# Antibody Fv edits against the FeoC domain of a *Legionellaceae* protein

## Sequences and site

The target is the HTH-type transcriptional regulator FeoC domain-containing protein from *Legionellaceae*. The binder is an antibody Fv, a heavy and a light variable domain. Residues are numbered sequentially along each chain as shown, not by an antibody scheme.

Target sequence: MLLQIRDYIGRQGVVSTQQLAREFHLDLPALQPMLDLWVGKGIIRKCQEKANCQSTCFKCRIQSLEYYQYLS

Starting binder, heavy then light: VH: QVQLLESGAELARPGASVKLSCKASGYTFTDYHIQWVRQRPGQGLEWIGAIYPEDGYTRYSQKFKGKATLTADTSSSTASMQLSSLASEDSAVYYCARSKIVMDYWGQGTSVTVSS VL: DIQMTQSPSSLSASLGGKVTITCKANQDIDNSLAWYQHKPGKGPRLLIYYASTLHSGISSRFSGSGSGRDYSFSISNLEPEDAATYYCLQNFGKSLTFGGGTKLEIK

A model of the two together, with the target as the first chain:
């Protein structure tokens, strides 16, 4: 599961926690520790909320969704 | 001191394949991605793809899928790129770089010349 | 793919002067933007990442700013060794994309 989540984020570039939950049939409490592990290893980062976030991060500002970016 | 030492210049005929290498030293090879970037004569930089040597995970630019194949050998701390079915537009300087957040150390570049 | 439009493509400036280069993305890239210096015969050198963070060992004469789609890079107190081609790079999307480059000449 851990590697599959990392690989999916790498294929997408940027994903929301909602998209990950749907793809892997997980709820957020199950998903979050795995995301935290990949953040700790420097493989992904949480997108920052910015005033002019429009495309991929647009929903972070309006719907309080969290987005993660693959770091390579 | 971090170093990425790339293999020597290549001269190839159209249709051939070449394998370029990138030997890393001065850091833990499996902790960082290796990225590949090219520059054609008179052109800017183009991203080719990346590999995570820990488990061999690869990402490719759509343009280079089928053209480039990335591998890594953790025992020798060496990343390699094979370019197949070479054509004149593949003549370029090819760089490797390590990255964690961003490409922070680069090799010196390998020149590949494809001539008919 | 995310497209990066870098301007200008070339410029010439005097020693001690200041230059500014811009990159515009076709979508918000969440400050996932780096600036590189590239000289013939050498690998590129990282100057700035996350739009404005100066890489370790890089002179504070280099600076970056911007957010969203619009990013700027400046060099102050130009020195002869600043003659190079400069590239922005986005690393937000599925692929990494460089800007077209800016060739800086020092006269």
């Amino acid at each position: 599961m851990l590697l599959q989540i990392r690989d999916y984020i790498g294929r997408q570039g940027v994903v929301s926690t909602q998209q990950l939950a749907r793809e892997f049939h997980l709820d957020l409490p199950a998903l979050q520790p795995m995301l935290d592990l990949w953040v700790g290893k420097g493989i992904i980062r949480k997108c920052q909320e910015k005033a002019n976030c429009q495309s991929t991060c647009f929903k972070c500002r309006i719907q309080s969704l969290e987005y993660y970016q693959y770091l390579s | 001191q971090v170093q990425l030492l790339e293999s020597g210049a290549e001269l190839a005929r159209p249709g051939a394949s070449v394998k370029l290498s990138c030997k890393a030293s001065g850091y833990t090879f499996t902790d960082y991605h290796i990225q590949w970037v090219r520059q054609r004569p008179g052109q800017g930089l183009e991203w080719i793809g990346a590999i995570y040597p820990e488990d061999g995970y690869t990402r490719y630019s759509q343009k280079f899928k089928g053209k480039a194949t990335l591998t890594a050998d953790t025992s020798s701390s060496t990343a390699s790129m094979q370019l197949s079915s070479l054509a004149s537009e593949d003549s370029a300087v090819y760089y490797c770089a390590r990255s964690k957040i961003v490409m922070d150390y680069w090799g010196q570049g390998t020149s590949v010349t494809v001539s008919s | 793919d995310i497209q990066m439009t870098q301007s200008p493509s070339s410029l010439s400036a005097s020693l001690g002067g200041k230059v500014t280069i811009t990159c515009k993305a076709n979508q918000d890239i969440d400050n996932s933007l780096a600036w590189y210096q590239h000289k013939p015969g050498k690998g590129p050198r990282l100057l700035i990442y996350y739009a404005s963070t100066l890489h370790s060992g890089i002179s504070s004469r280099f600076s970056g700013s911007g957010s969203g789609r619009d990013y700027s890079f400046s060099i102050s107190n130009l020195e002869p060794e600043d003659a190079a081609t400069y590239y922005c790079l986005q690393n937000f999307g599925k692929s990494l994309t460089f800007g077209g480059g800016t060739k800086l000449e020092i006269k």

The site combines helix residues (L3, R6, D7, G10, R11, Q12, K41), strand residues (V14, R45, Q69, Y70) and loop residues (G13, I43, C47, Q48, K50, L71, S72). It is rich in positive charge, with a few greasy patches and a tyrosine, Y70.

In the starting design, the heavy chain covers R6, D7, G10, Y70 and S72. H33 and Q35 (CDR-H1) reach Y70 and S72, Y52, D55, Y57 and R59 (CDR-H2) reach the R6 side, and S99 (CDR-H3) bonds to S72. The light chain covers R45, C47, Q48 and Q69, mainly through D30 and S32 (CDR-L1), Y50 (CDR-L2), and N91 and F92 (CDR-L3).

The structures and effects described here all come from computational models, and no experiment has yet tested them. Each step edits the current template, the best design so far.

## Step 1: heavy Q35N with light S32Q

Following heavy Q35N and light S32Q, the complex with the target is predicted to be more stable, and both edits enter the template. Heavy Q35, in CDR-H1, hydrogen-bonds to S72 through both its backbone and its side chain; N35 only grazes that residue. Light S32, in CDR-L1, bonds to R45 and Q69, whereas Q32 bonds to R45 and also lies against it. The longer glutamine may suit the long R45 side chain, but heavy S99 loses its bond to S72 and light Y50 its contact with R45. The contacts do not clearly explain the gain, nor show which edit brings it.

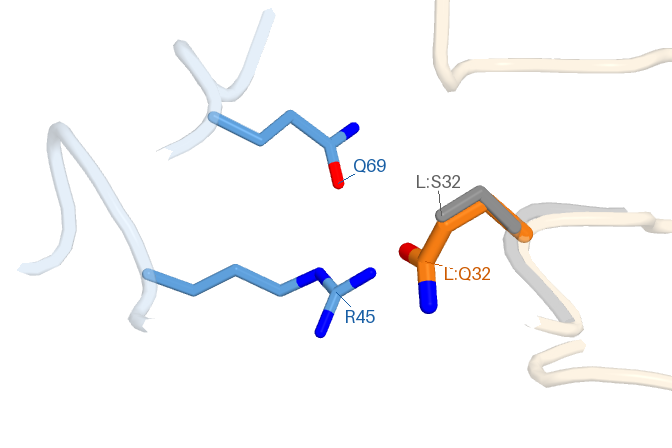
Close-up of light S32Q, with the old side chain in gray, the new one in orange and target residues R45 and Q69 in blue. In every panel, a dashed line is a polar contact in that particular model; the description keeps to bonds found in a majority of the models.

## Step 2: light D30N with light F92L

The double mutant light D30N, F92L is classified by prediction as affinity-reducing, and the template stays as it was. In the template, D30 (CDR-L1) forms salt bridges with R45 and K50 and bonds to the backbone of Q48. N30 is left with only marginal contact at R45 and C47. F92 (CDR-L3) covers V14, C47 and Q69, while L92 keeps V14 and Q69 but not C47. A likely reason is the joint loss of a negative charge facing two positive residues and of an aromatic ring over a greasy patch. The pair does not separate the two.

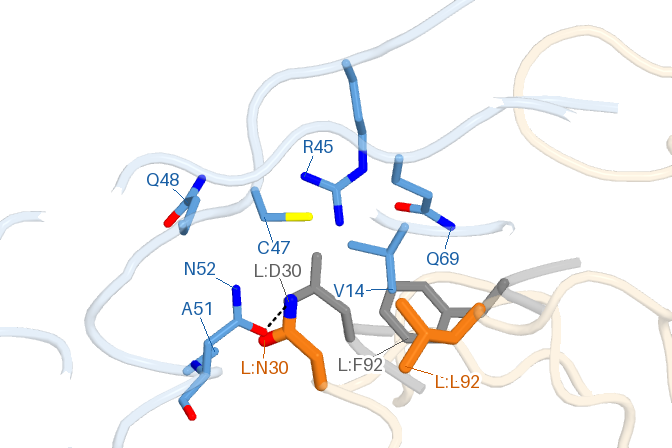
Close-up of light D30N and F92L near target residues V14, R45, C47, Q48 and Q69.

## Step 3: light D30N with light N31D

The flag on light D30N plus N31D is a possible no-op for affinity: the prediction is about level with the template, which is kept. At position 30, the salt bridges to R45 and K50 and the bond to Q48 give way to a single hydrogen bond from N30 to R45. The neighboring residue, N31, has no lasting contact with the target, and neither does D31. Moving the negative charge one residue along may keep some general attraction to this positive surface, though the contacts do not show it directly.

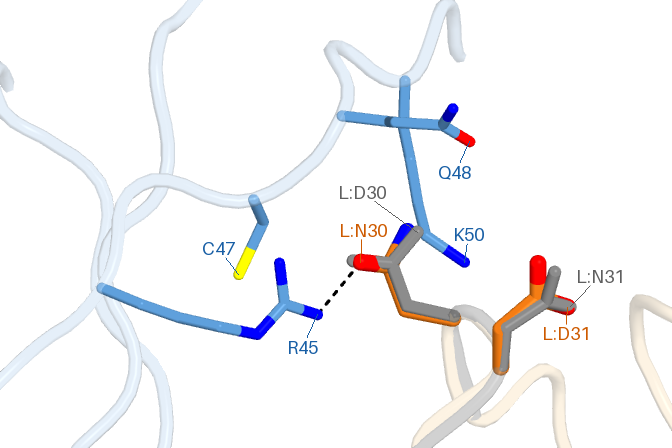
Close-up of light D30N and N31D near target residues R45, C47, Q48 and K50.

## Step 4: light L96Y

Entry note: the light L96Y variant of this binder is predicted to bind the target far less tightly than the template, so L96 stays. L96 sits in CDR-L3 and only brushes S72. With tyrosine there, the model finds no placement of the binder it can trust, so there are no new contacts to read. The larger, polar-tipped ring may not fit beside S72 in this version of the interface.

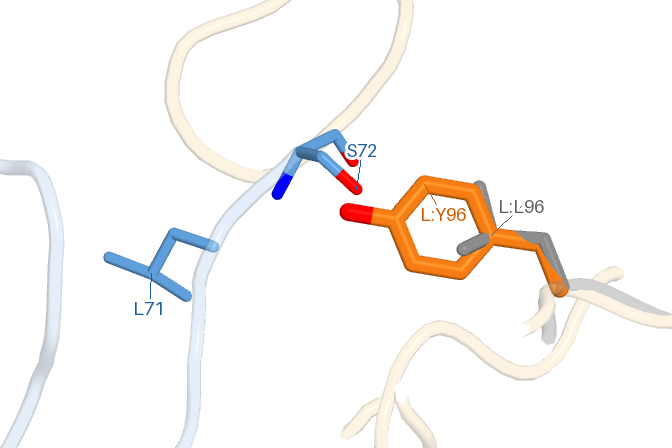
Close-up of light L96Y laid onto the earlier design's pose, near target residues L71 and S72.

## Step 5: heavy H33N

Judged against the template, heavy H33N is predicted to confer diminished binding to the target, and H33 is retained. H33, in CDR-H1, hydrogen-bonds to Y70 and rests against both Y70 and S72. N33 gives these up for a bond to the backbone of L71. Heavy S99 regains a bond to S72 and light L96 settles against the same residue, yet the balance is still unfavorable. The probable reason is that asparagine has no aromatic ring to set against Y70.

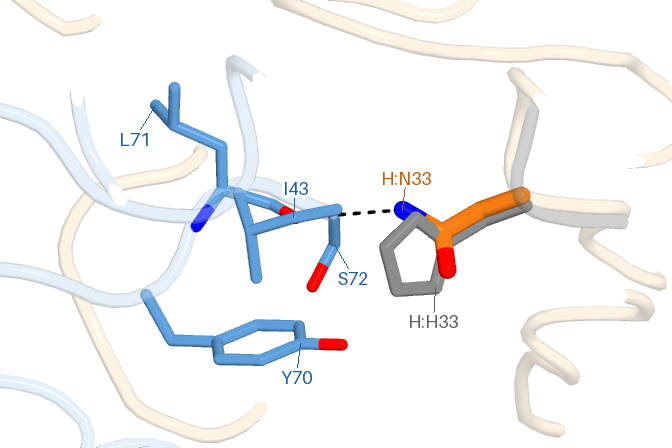
Close-up of heavy H33N near target residues I43, Y70, L71 and S72.

## Step 6: heavy D55G, heavy Y57L, light F92Y and light G93K

Following heavy D55G and Y57L with light F92Y and G93K, the complex is predicted to be far less stable, and none of the four is kept. In the template, heavy D55 (CDR-H2) forms a salt bridge with R6. Heavy Y57, in the same loop, bonds to the backbone of D7 and lies against D7, G10 and Y70. Light F92 covers V14, C47 and Q69, and light G93 beside it makes no lasting contact. The edited binder has no reliable modelled placement. Glycine cannot supply the charge that meets R6, which may contribute, but four edits at once leave the blame unassigned.

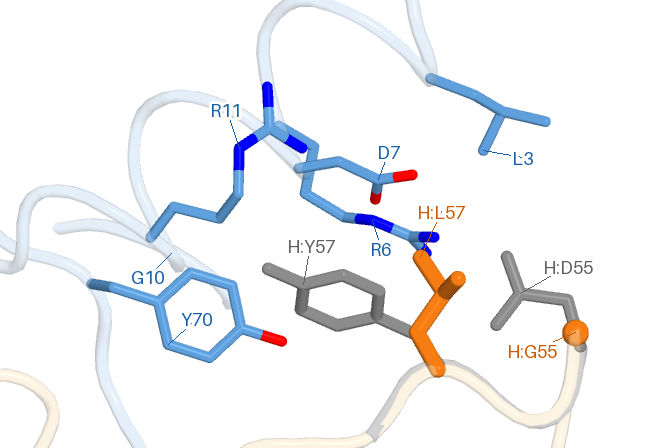
Close-up of heavy D55G and Y57L laid onto the earlier design's pose, near target residues R6, D7, G10 and Y70.

## Step 7: heavy Y52L, heavy Y57F, light D30N and light Q32S

The mutant carrying heavy Y52L and Y57F with light D30N and Q32S is classified, by prediction, as affinity-enhancing. All four edits join the template. In CDR-H2, Y52 rests on I43, while L52 touches R6, I43 and Y70 only lightly. Y57 loses its bond to D7 on becoming F57, but the ring still covers D7, G10 and Y70 and now reaches R6.

In CDR-L1, N30 bonds to R45 through both backbone and side chain, bonds to the backbone of Q48 and rests on C47. S32 again bonds to R45 and Q69. Heavy H33 gains a bond to the backbone of L71, and light Y50 returns to R45. The fuller set of light-chain contacts may underlie the gain, though no single edit can be credited.

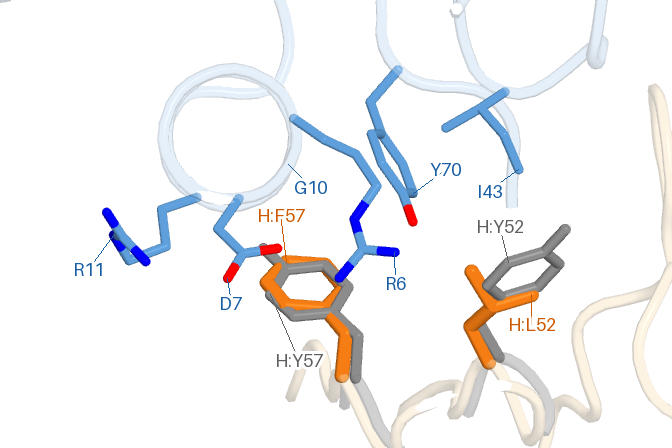
Close-up of heavy Y52L and Y57F near target residues R6, D7, G10, I43 and Y70.

## Step 8: heavy L52I

The flag on heavy L52I is a possible affinity loss, and a large one by prediction; L52 stays. Its light contacts with R6, I43 and Y70 are not replaced by any trustworthy arrangement once isoleucine is present. The two side chains are equally greasy and equal in size, so the difference presumably lies in shape, as isoleucine branches closer to the backbone. The contacts alone do not explain so large an effect.

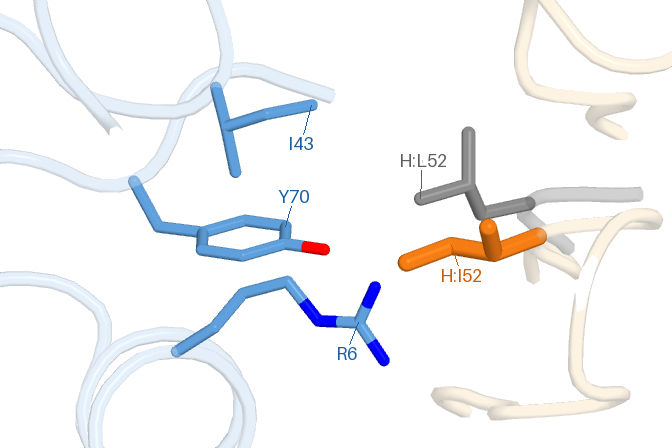
Close-up of heavy L52I near target residues R6, I43 and Y70.

## Step 9: heavy F57M, light N30R, light S32D and light Y50E

Entry note: the variant with heavy F57M and light N30R, S32D and Y50E is predicted to bind the target far less tightly than the template, which is unchanged. Heavy F57 covers R6, D7, G10 and Y70. On the light chain, N30, S32 and Y50 all meet R45, by hydrogen bonds from the first two and by the ring of Y50. The model offers no dependable placement for the edited binder. Arginine at position 30 would bring positive charge toward R45, a plausible source of repulsion, but its share of the loss is unknown.

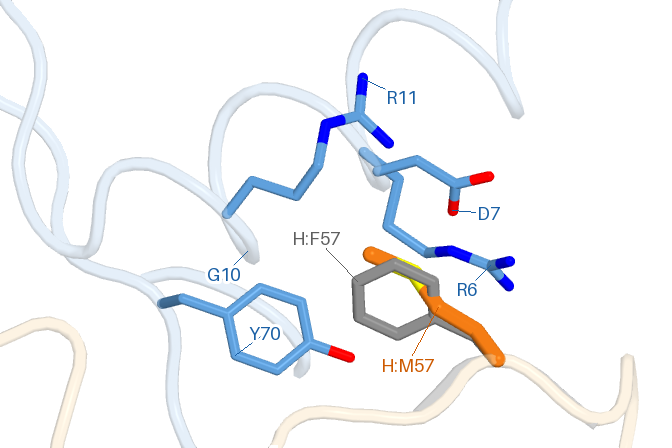
Close-up of heavy F57M laid onto the earlier design's pose, near target residues R6, D7, G10 and Y70.

## Step 10: light G93N

Judged against the template, light G93N is predicted to confer much diminished binding to the target, so the glycine remains. G93, in CDR-L3, lightly touches G13; N93 lightly touches G13 and V14. Light F92 gains contact with Q69, while heavy H33 loses its bond to the backbone of L71. These changes are small and do not account for the size of the loss. The added bulk where glycine has no side chain may be poorly tolerated.

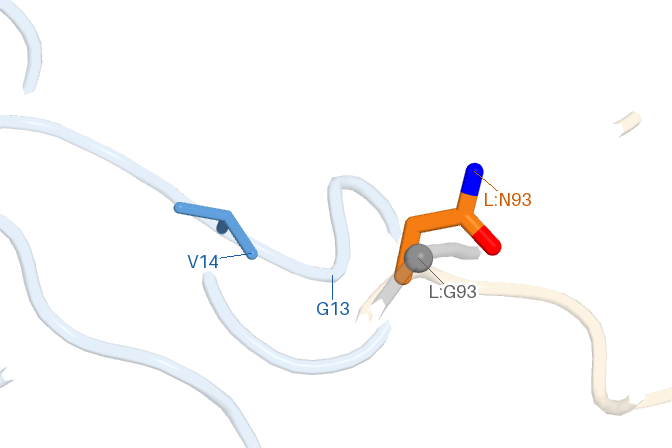
Close-up of light G93N near target residues G13 and V14.

## Step 11: heavy F57I with light Y50E

Following heavy F57I and light Y50E, the complex is predicted to be far less stable, and the template stands. The ring of F57 covers R6, D7, G10 and Y70, and the ring of Y50 lies against R45. Neither contact survives in a placement the model can support. Both edits remove an aromatic ring, which may be the common cause, but the pair does not show which loss matters more.

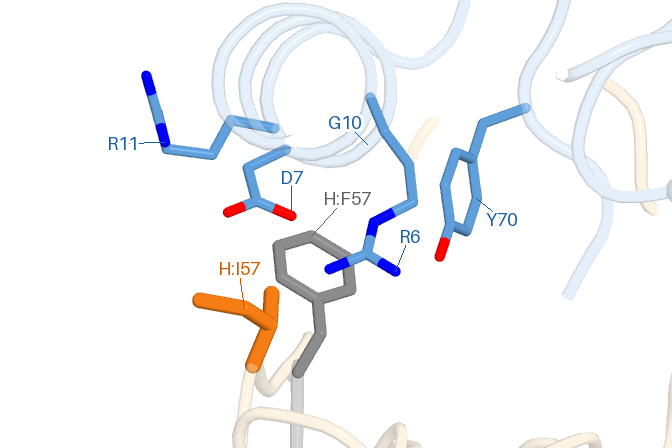
Close-up of heavy F57I near target residues R6, D7, G10 and Y70.

## Step 12: heavy A50I, heavy D55E, light Y50H and light F92L

The mutant with heavy A50I and D55E plus light Y50H and F92L is classified by prediction as strongly affinity-reducing, and it is set aside. Heavy A50 (CDR-H2) lightly touches S72, and D55 forms its salt bridge with R6. Light Y50 lies against R45, and F92 covers V14 and C47. The model cannot place the edited binder with any assurance. Several working contacts are disturbed together, so no individual cause can be inferred.

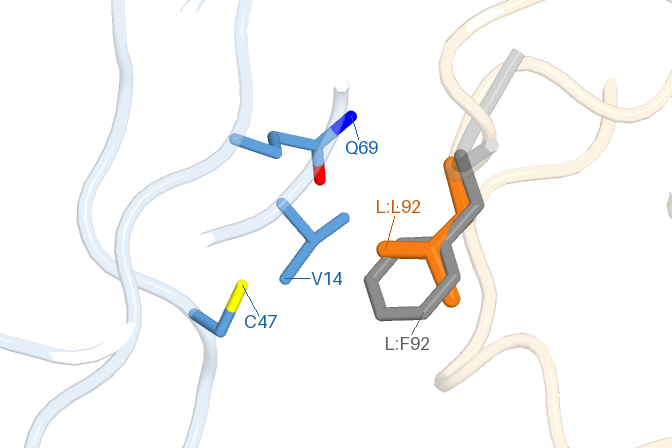
Close-up of light F92L laid onto the earlier design's pose, near target residues V14, C47 and Q69.

## Step 13: heavy L52F with light Y50P

The flag on heavy L52F with light Y50P is a possible affinity loss, and neither edit is adopted. F52 rests more firmly on I43 than L52 does. Light P50, by contrast, has no lasting contact with the target, so the contact of Y50 with R45 disappears. Heavy I101 (CDR-H3) gains L71 and light F92 gains Q69, while heavy H33 loses its bond to L71. The missing tyrosine at R45 may outweigh the gains, though the two edits are not separated.

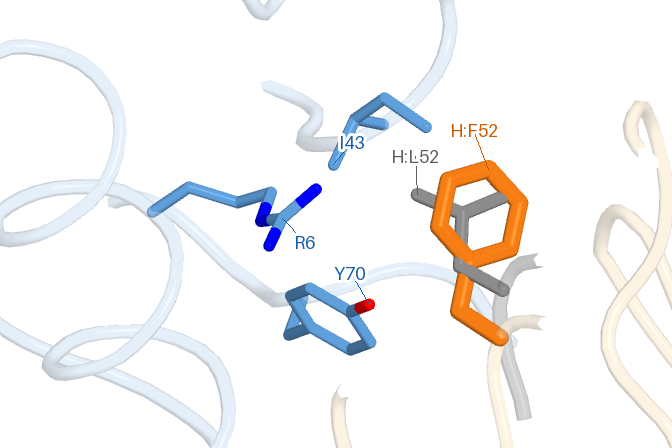
Close-up of heavy L52F near target residues R6, I43 and Y70.

## Step 14: light L96Y

Entry note: the light L96Y variant of this binder is now predicted to bind the target more tightly than the template, and Y96 is carried forward. L96 only brushes S72. Y96 lies against S72 and hydrogen-bonds to both its backbone and its side chain. Heavy S99 also bonds to the backbone of S72, and light F92 regains Q69. The likely reason is that tyrosine joins a ring to a polar hydroxyl, which suits a small polar residue. The same edit fares far worse in step 4, before the step 7 edits are in place, so its value appears to depend on its surroundings. The contacts do not show how.

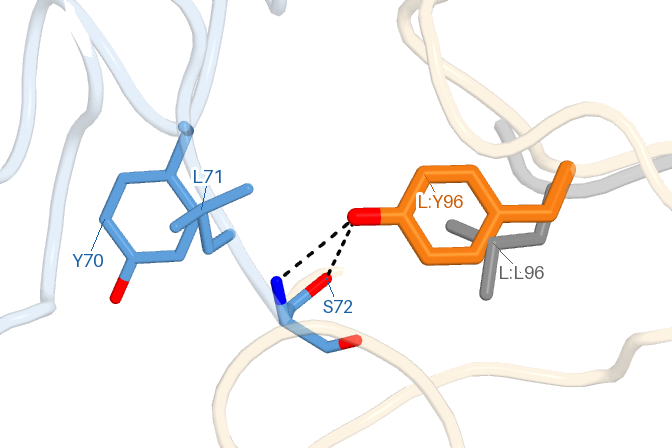
Close-up of light L96Y near target residues Y70, L71 and S72.

## Step 15: heavy R59Y

Judged against the template, heavy R59Y is predicted to confer much diminished binding to the target, and R59 is kept. R59, in CDR-H2, bonds to the backbone of G10 and to S72 while lying against G10 and Y70. With tyrosine, no credible placement emerges. A single hydroxyl probably cannot replace arginine's several hydrogen-bonding groups, which serve two separate target residues.

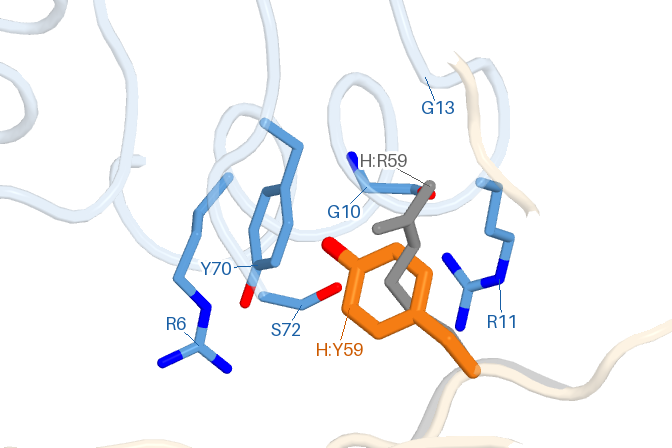
Close-up of heavy R59Y laid onto the earlier design's pose, near target residues G10, Y70 and S72.

## Step 16: heavy D55E

Following heavy D55E, the complex is predicted to be far less stable, and D55 remains. D55 forms a salt bridge with R6. Glutamate carries the same charge, yet the model cannot position the variant convincingly. Since charge is conserved, the extra length of the side chain is the likeliest difference, which suggests a close fit at R6.

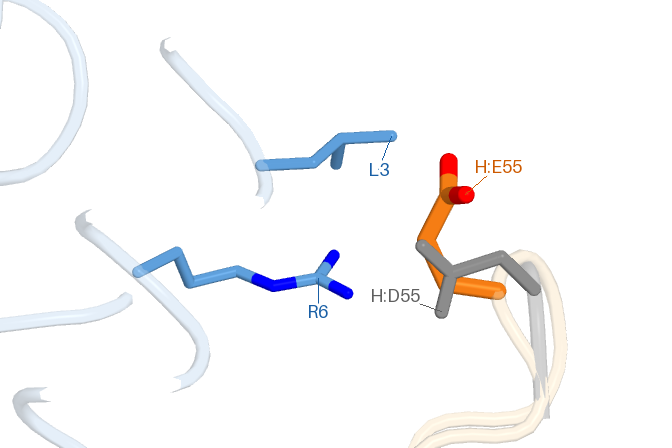
Close-up of heavy D55E laid onto the earlier design's pose, near target residues L3 and R6.

## Step 17: heavy F57W, light N30S, light N91T and light G93A

The mutant with heavy F57W and light N30S, N91T and G93A is classified by prediction as strongly affinity-reducing, and the template holds. Heavy F57 covers D7, G10 and Y70. Light N30 bonds to R45 and Q48, N91 (CDR-L3) bonds to Q69 through its backbone, and G93 lightly touches G13. The edited binder has no placement worth interpreting. Serine is shorter than asparagine and may not reach both R45 and Q48, but any of the four edits could be responsible.

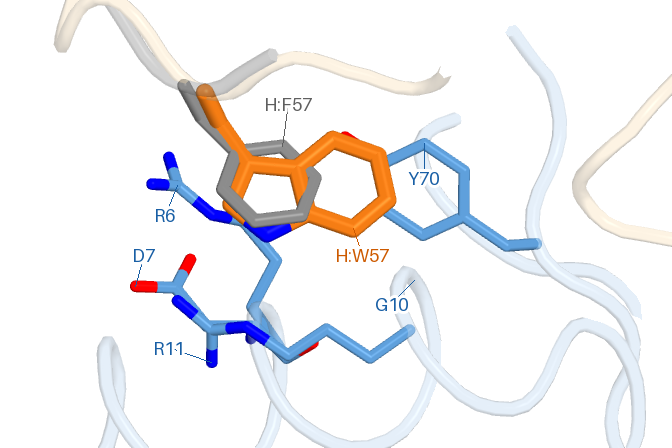
Close-up of heavy F57W laid onto the earlier design's pose, near target residues R6, D7, G10 and Y70.

## Step 18: heavy N35F with light Y96G

The flag on heavy N35F with light Y96G is a possible affinity loss, again a large one by prediction, and both edits are dropped. F35 rests on S72, which N35 only grazes. G96 has no lasting contact, so the bonds from Y96 to S72 are gone. Heavy H33 loses its bond to L71, R59 loses its bond to G10, and D55 now sits near the like-charged D7. Removing the Y96 side chain plausibly contributes, but the effect of F35 cannot be separated from it.

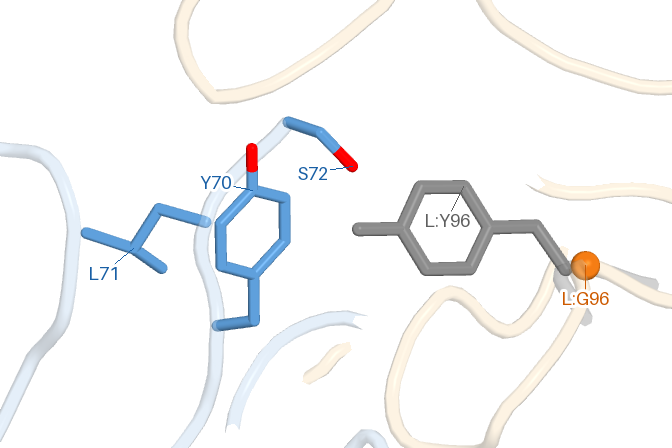
Close-up of light Y96G near target residues Y70, L71 and S72.

## The final design

The best design is the template from step 14. It differs from the start by heavy Q35N, Y52L and Y57F and light D30N and L96Y; light position 32 is serine again. It is predicted to bind far better than the starting design, and its modelled interface is confident.

Final binder, heavy then light: VH: QVQLLESGAELARPGASVKLSCKASGYTFTDYHINWVRQRPGQGLEWIGAILPEDGFTRYSQKFKGKATLTADTSSSTASMQLSSLASEDSAVYYCARSKIVMDYWGQGTSVTVSS VL: DIQMTQSPSSLSASLGGKVTITCKANQDINNSLAWYQHKPGKGPRLLIYYASTLHSGISSRFSGSGSGRDYSFSISNLEPEDAATYYCLQNFGKSYTFGGGTKLEIK

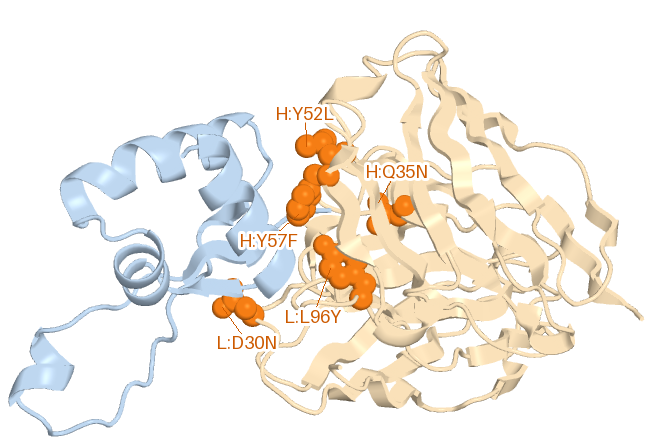
The whole final complex, with the target in pale blue, the binder in pale orange and the side chains that differ from the start as orange spheres.

## What this target wants from a binder

On the heavy chain, the predictions favor a short, negative side chain at position 55 to meet R6: aspartate holds, and glutamate alone is costly. They favor arginine at 59, which links G10 and S72, and histidine at 33 beside Y70. Position 57 appears to want a phenylalanine-sized ring over D7, G10 and Y70. Leucine, isoleucine, methionine and tryptophan all appear in losing sets there, though never alone. At 52, leucine is preferred to isoleucine, and phenylalanine does not help in the one pair that includes it.

On the light chain, R45 is the center. Asparagine at 30 works well in the final setting, but its effect varies with its partners, while arginine and serine occur only in losing sets. Tyrosine at 50 is worth keeping against R45, since every set that replaces it loses. Phenylalanine at 92 suits the V14 patch, with the same caution about combined edits. Glycine at 93 is best left alone: asparagine by itself is costly. Tyrosine at 96 serves S72, but only once the rest of the interface accommodates it.

The predictions therefore favor matching charge at R6, hydrogen bonds and a ring at R45, and aromatic cover near Y70 and V14. They advise against lengthening the acid at 55, giving up arginine at 59 or adding bulk at light 93. They also favor retesting a failed edit when its surroundings change, as light L96Y shows.